# Tuning a minibinder against flavodoxin

The starting design is a helical, 72-residue minibinder modelled against flavodoxin from Megasphaera, where it sits across several loops rich in aromatic residues.

Target sequence: MKETAIIYYSLANGNTYSIARRIQQQAGGRLIRIETVRPYTGSYDNIVAAGQEEVNRLYCPPLQPADIHWDDIGTVILGTPTWWYTMAPAMRTFLTEHDFHGKIVIPFVTNGGWPGHVMEDIASLIPGSLIRCPLTVTFDVAGKGTIEQSTPDLSEWLQQVRHIVAPESSEHPAAI

Starting binder sequence: DAIEAIAAAYGDDPYLYALVKAAKELGFRSAEEVFALLAFFKEYNGRGKDALRDFGDPRAFVDYYLEWKRER

Structure prediction before any mutation:
Amino acid sequence: MKETAIIYYSLANGNTYSIARRIQQQAGGRLIRIETVRPYTGSYDNIVAAGQEEVNRLYCPPLQPADIHWDDIGTVILGTPTWWYTMAPAMRTFLTEHDFHGKIVIPFVTNGGWPGHVMEDIASLIPGSLIRCPLTVTFDVAGKGTIEQSTPDLSEWLQQVRHIVAPESSEHPAAI
Amino acid sequence: DAIEAIAAAYGDDPYLYALVKAAKELGFRSAEEVFALLAFFKEYNGRGKDALRDFGDPRAFVDYYLEWKRER
Repeated sequence: MKETAIIYYSLANGNTYSIARRIQQQAGGRLIRIETVRPYTGSYDNIVAAGQEEVNRLYCPPLQPADIHWDDIGTVILGTPTWWYTMAPAMRTFLTEHDFHGKIVIPFVTNGGWPGHVMEDIASLIPGSLIRCPLTVTFDVAGKGTIEQSTPDLSEWLQQVRHIVAPESSEHPAAI
Repeated sequence: DAIEAIAAAYGDDPYLYALVKAAKELGFRSAEEVFALLAFFKEYNGRGKDALRDFGDPRAFVDYYLEWKRER
């Protein structure tokens, strides 16, 4: 039986991380954070300069090794923030370095009120996958990081995800 | 530090992260001041403008907000 993994990028454990944790708690799956070999530093100049430049040239930074067991994964819940209208550079690397043919992919994308073209970009990089149940979560930049809107409704989306991940069984505790 | 906590919450959006950090560098001291800036940023963008395009440097947007606020 193929495994479900929640594979996400999040700078500084931000909004994307918070959604990934909620998915694991309520639908299950092995939580896997991807990270660049050279993480962005905390200074404002480094994050803006490096991040914007990499997105603009579609750069694929090398990723830190992770114990993914890719061939054992049949369902990928895939998470990225929106950086300058598209996915984070780390996610671009992950999508280009792995074969998604025959896998179920459930993408979730976070943003701060800047709708981009992230879902189209994800789909373009993983031909041969079965994309199911996409989610966009917009956080309220003026509301202390609370969710302003999700499409579809987050609670209903989580129910659909549970159906895909474990359609015939109750949710089992995956971690204590 | 309340402002650093706000910045961490937006770390996934590097422009928003940098905007909050720039506000702190330019003398903002409270969460309330930062949320007022963020509300202004949201309204600017909601009027069919694009702060990311118009103000590539987040410091420039904070300066723009401070000028606007000074006139109010």

The binder's Asp12 reaches into the target segment from Ser10 to Thr16. Binder helix 2 lies against the target's Trp83 and Trp84, helix 3 against Trp114 and Val141, and helix 4 against Trp84 and Tyr85. All structures and outcomes here come from computation, not experiment.

## 1. Asp12Ser

Problem: The binder's loop residue Asp12 hydrogen-bonds to target Ser10 and Thr16 and to the backbone of Leu11, Asn15 and Thr16. Claim: the Asp12Ser variant and the starting design bind about equally. True or false?

Solution: False; the variant is predicted to bind worse, and it has no reliable pose. Serine is probably too short, and lacks the charge, to sustain that network.

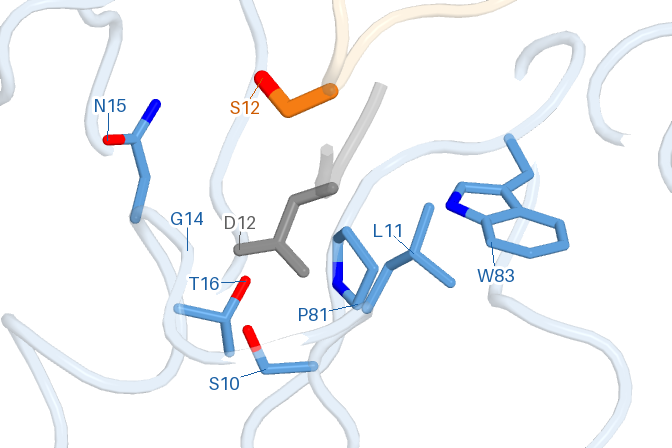
Asp12Ser near target Ser10, Asn15 and Thr16, with the old side chain gray, the new one orange and target residues blue. Throughout, dashed lines are the polar contacts of just the one model drawn; the text follows the consensus of the predictions, so the two can differ.

## 2. Pro14Leu

Problem: Pro14 opens binder helix 2 and rests against target Trp83 and Trp84. Does Pro14Leu make a better binder?

Solution: No, a worse one is predicted, with uncertain placement. Proline's compact ring may both fit the tryptophans and steady the start of the helix.

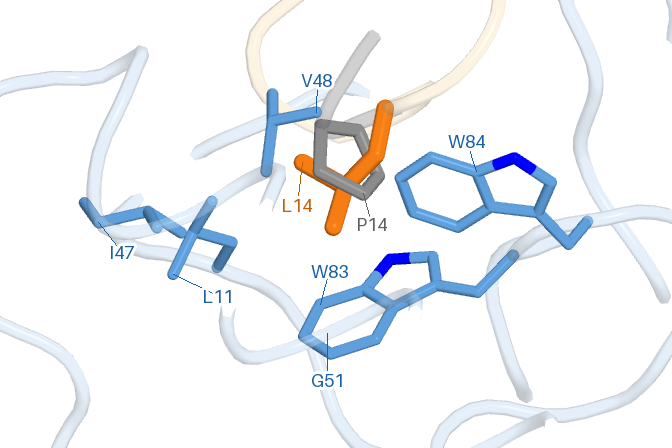
Pro14Leu beside target Val48, Trp83 and Trp84.

## 3. Asp12Met

Problem: Besides hydrogen-bonding, binder Asp12 touches target Gly14 and Pro81. Should you expect Asp12Met to boost binding?

Solution: No, expect a decline. No dependable pose emerges, plausibly because methionine cannot replace the carboxylate's hydrogen bonds.

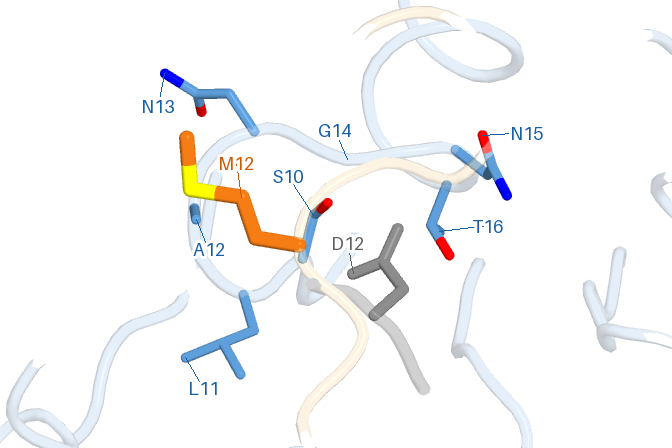
Asp12Met, overlaid on the earlier pose, with target Ser10 through Thr16.

## 4. Ala51Phe

Problem: Ala51, in binder helix 4, has no consistent target contact. Claim: the Ala51Phe variant and the starting design bind about equally. True or false?

Solution: True, they are predicted to bind about equally. The variant's placement is unsure, so contacts cannot explain the result.

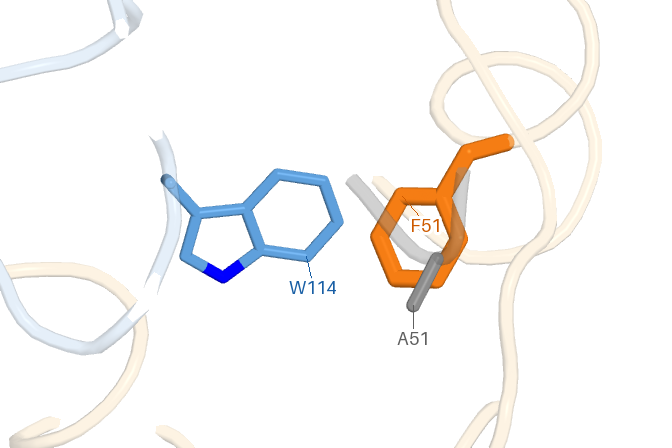
Ala51Phe, overlaid on the earlier pose, with target Trp114.

## 5. Asp12Tyr

Problem: Binder Asp12 nestles among target Ser10, Gly14 and Pro81. Does Asp12Tyr make a better binder?

Solution: No, the prediction is a worse one, without a settled pose. Tyrosine can hydrogen-bond, but its bulky, neutral side chain seems a poor substitute for aspartate.

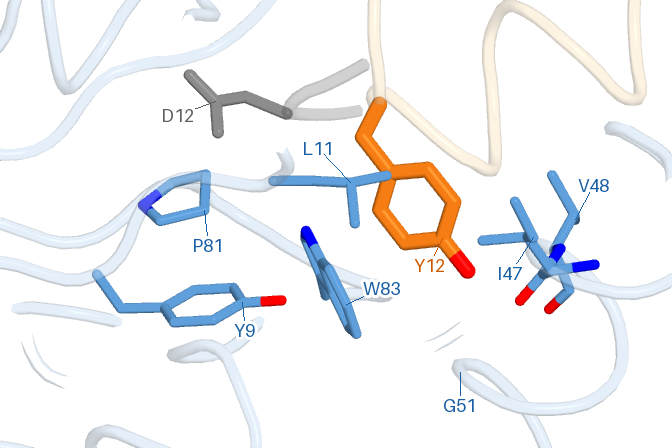
Asp12Tyr with target Tyr9, Leu11, Pro81 and Trp83.

## 6. Pro58Trp

Problem: Pro58, in binder helix 5, makes no lasting contact with the target. Should you expect Pro58Trp to boost binding?

Solution: No, expect a decline. The binder cannot be placed reliably. Added bulk or the loss of proline's rigidity might be responsible.

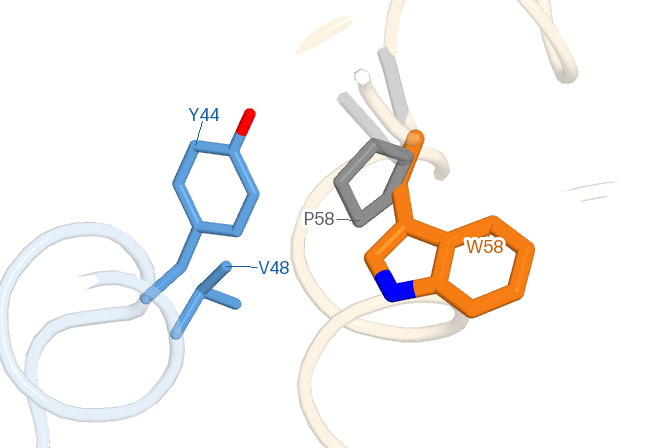
Pro58Trp, overlaid on the earlier pose, with target Tyr44 and Val48.

## 7. Ala51Met

Problem: Ala51Met lengthens a helix 4 side chain that has no regular target partner. Claim: this variant and the starting design bind about equally. True or false?

Solution: True, computed binding is about equal. Met51 finds no regular partner either. Binder Phe41 gains contact with target Gly113, while binder Leu52 loses target Trp84.

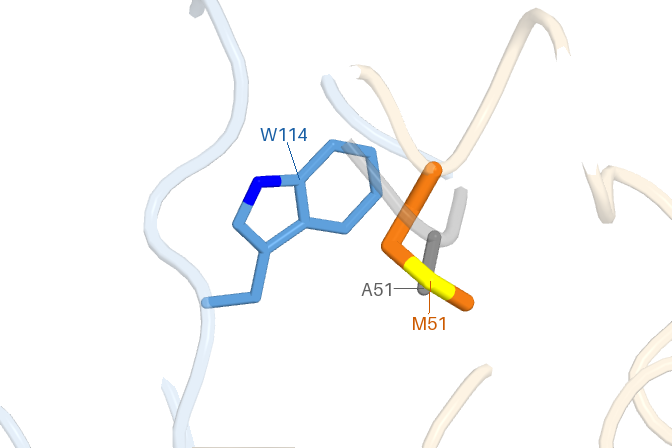
Ala51Met near target Trp114, with the old binder overlaid on the new pose.

## 8. Asn45Phe

Problem: Asn45, in binder helix 3, leans on target Trp114. Does Asn45Phe make a better binder?

Solution: No, it is predicted to be much the same. Phe45 also meets Trp114. Binder Glu25 and Pro58 now touch target Tyr44 and Val48, respectively, but binder Asp57 nears the like-charged target Asp45, perhaps offsetting those gains.

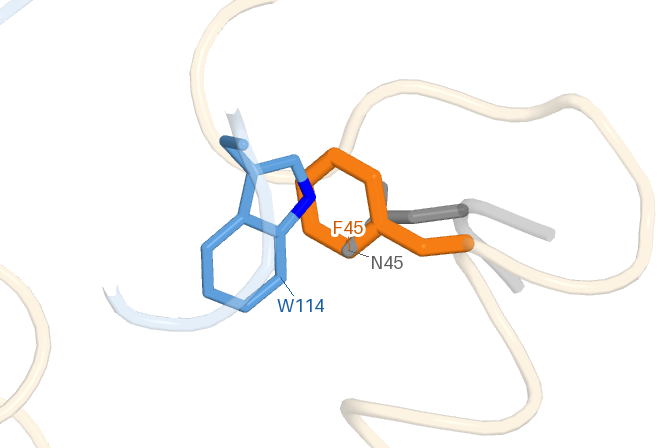
Asn45Phe beside target Trp114.

## 9. Pro14Lys

Problem: Pro14Lys puts a charge where the binder's proline meets target Trp83 and Trp84. Should you expect it to boost binding?

Solution: No, expect a decline. The pose is unresolved. As with leucine, a longer, flexible side chain apparently cannot reproduce proline's fit.

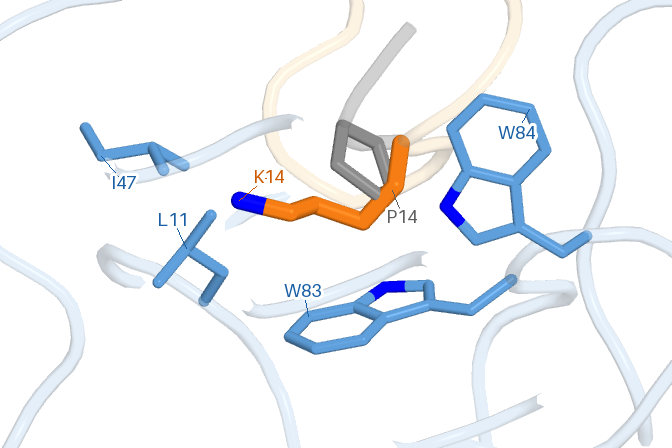
Pro14Lys beside target Trp83 and Trp84.

## 10. Arg59Trp

Problem: Arg59, in binder helix 5, forms a salt bridge with target Asp45. Claim: the Arg59Trp variant and the starting design bind about equally. True or false?

Solution: True, modelled binding is similar. Tryptophan cannot form that bridge, suggesting it is dispensable, though the variant's pose is doubtful.

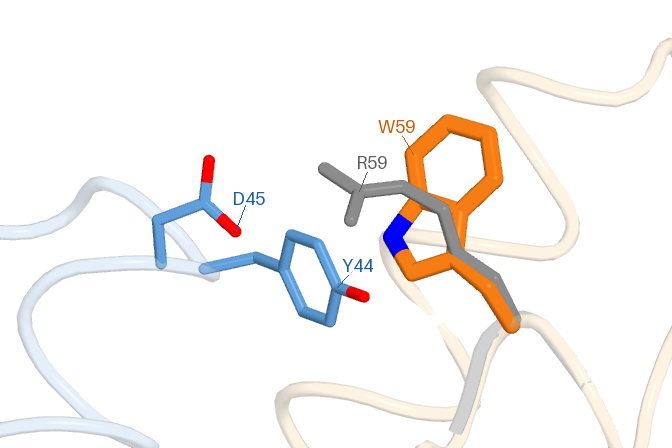
Arg59Trp, overlaid on the earlier pose, with target Tyr44 and Asp45.

## 11. Asp12Leu

Problem: Leucine roughly shares the branched shape of binder Asp12, which hydrogen-bonds to target Ser10 and Thr16. Does Asp12Leu make a better binder?

Solution: No, a worse one is expected, again without a trustworthy pose. Serine, methionine, tyrosine and leucine all lack the carboxylate, the likely common cause.

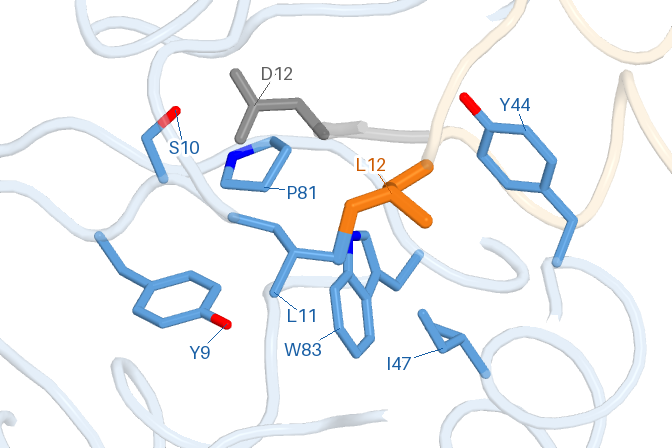
Asp12Leu with target Ser10, Leu11, Pro81 and Trp83.

## 12. Gly11Arg

Problem: Gly11, in the binder loop before helix 2, only grazes target Leu11. Should you expect Gly11Arg to boost binding?

Solution: Yes, a large boost is predicted, and this becomes the best design so far. Arg11 lies against target Tyr44 and hydrogen-bonds to it through the binder backbone. Binder Asp13, Tyr15 and Ala18 gain contacts with target Gly112, Tyr85 and Trp84, respectively. Binder Asp12 loses its bond to target Leu11, and binder Phe35 leaves target Ala142. Arginine's long side chain suits an aromatic surface and may help seat the neighboring residues.

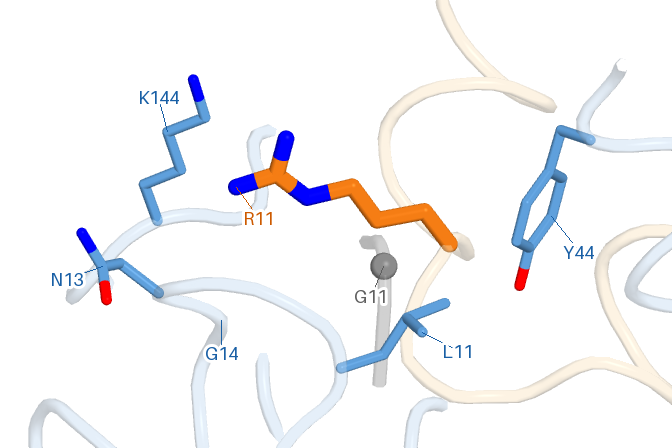
Gly11Arg with target Leu11, Asn13 and Tyr44.

## 13. Lys42Arg

Problem: With Gly11Arg in place, Lys42 in binder helix 3 just brushes target Gly113, Trp114 and Glu148. Claim: the Lys42Arg variant and the best design so far bind about equally. True or false?

Solution: False; the variant is predicted to bind better, and the mutation is kept. Arg42 contacts Gly113 and forms a salt bridge with Glu148, while binder Asp12 gains packing against target Asn15. Arginine's longer reach and broad charged tip probably engage the glutamate more readily.

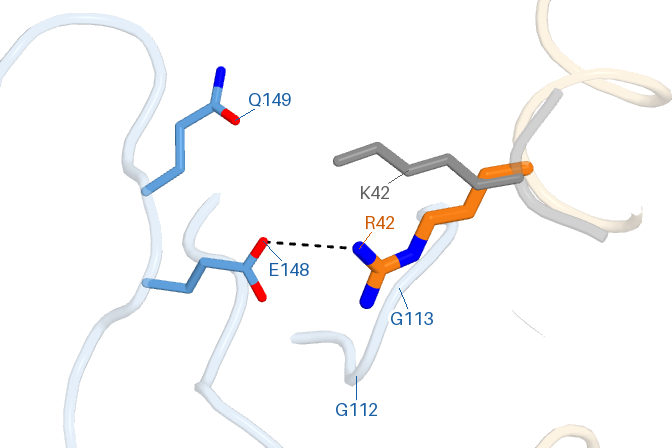
Lys42Arg with target Gly113 and Glu148.

## 14. Gly46Glu

Problem: Gly46, in binder helix 3, scarcely reaches target Trp114. Does Gly46Glu make the Gly11Arg/Lys42Arg design a better binder?

Solution: Yes, it is predicted to, and the mutation is carried forward. Glu46 rests against Trp114, while binder Asp12 shifts its packing from target Gly14 and Asn15 to Pro81. Glutamate's methylene groups may cover the tryptophan ring, and replacing glycine may also stabilize the helix.

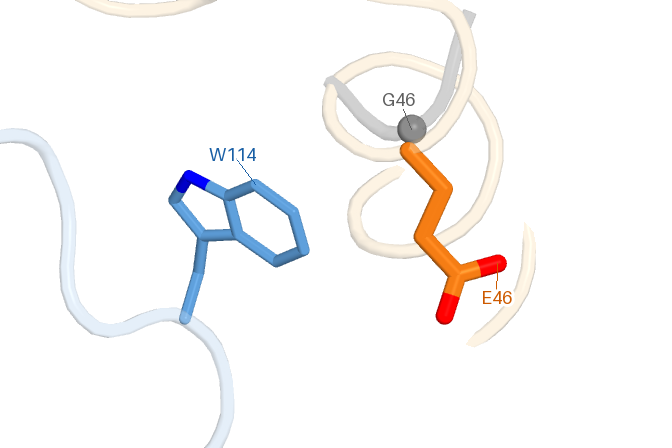
Gly46Glu beside target Trp114.

## 15. Ile6Val

Problem: Ile6, in binder helix 1, has no persistent target contact. Should you expect Ile6Val to boost binding over the best design so far?

Solution: No, expect essentially no change, so Ile6 stays. Val6 also lacks a partner, and binder Asp12 trades target Pro81 for Gly14 and Asn15. A small trim away from the interface probably matters little.

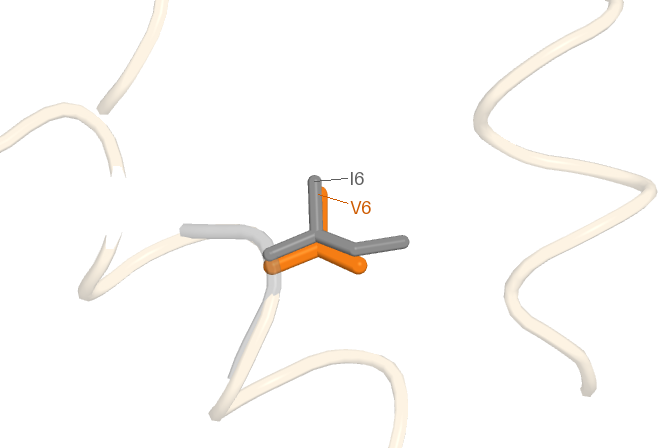
Ile6Val, with no target residue near enough to draw.

## 16. Arg53Val

Problem: Arg53, in binder helix 4, does not consistently touch the target. Claim: the Arg53Val variant and the best design so far bind about equally. True or false?

Solution: False; the variant is predicted to bind far worse and is dropped. Val53 likewise has no stable partner, and binder Phe35 regains target Ala142, so contacts do not explain the loss. Valine may weaken the helix, or arginine's charge may matter.

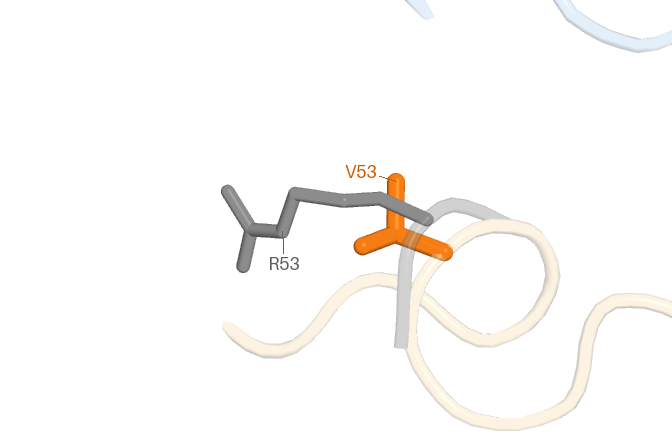
Arg53Val, with no target residue near enough to draw.

## What this target wants

The best design overall is Gly11Arg/Lys42Arg/Gly46Glu, which has a confidently modelled interface and is predicted to bind far better than the start.

Final binder sequence: DAIEAIAAAYRDDPYLYALVKAAKELGFRSAEEVFALLAFFREYNERGKDALRDFGDPRAFVDYYLEWKRER

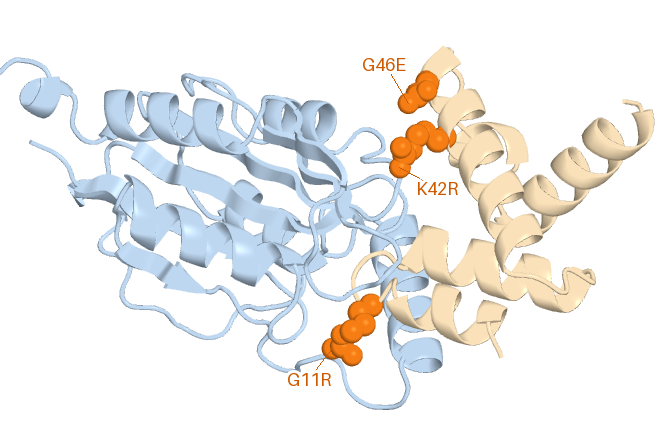
The final complex, with the target pale blue, the binder pale orange and the mutated side chains as orange spheres.

The predictions favor arginine at binder position 11 by target Tyr44, arginine at 42 to pair with target Glu148, and glutamate over glycine at 46 against target Trp114. They also favor keeping the compact Pro14 against target Trp83 and Trp84. Binder Tyr15, Phe41 and Leu52 add aromatic and nonpolar cover over the target's rings, though no variant tests them.

Aspartate is preferred at binder position 12 over every replacement tried. Those comparisons use the starting design, however, and in the final model its only steady contact is with target Pro81.

Larger nonpolar residues at binder positions 45, 51 and 59 bring no predicted gain. The predictions argue against replacing Asp12 or Pro14, and against Pro58Trp and especially Arg53Val, where a residue with no steady target contact is nonetheless costly to change.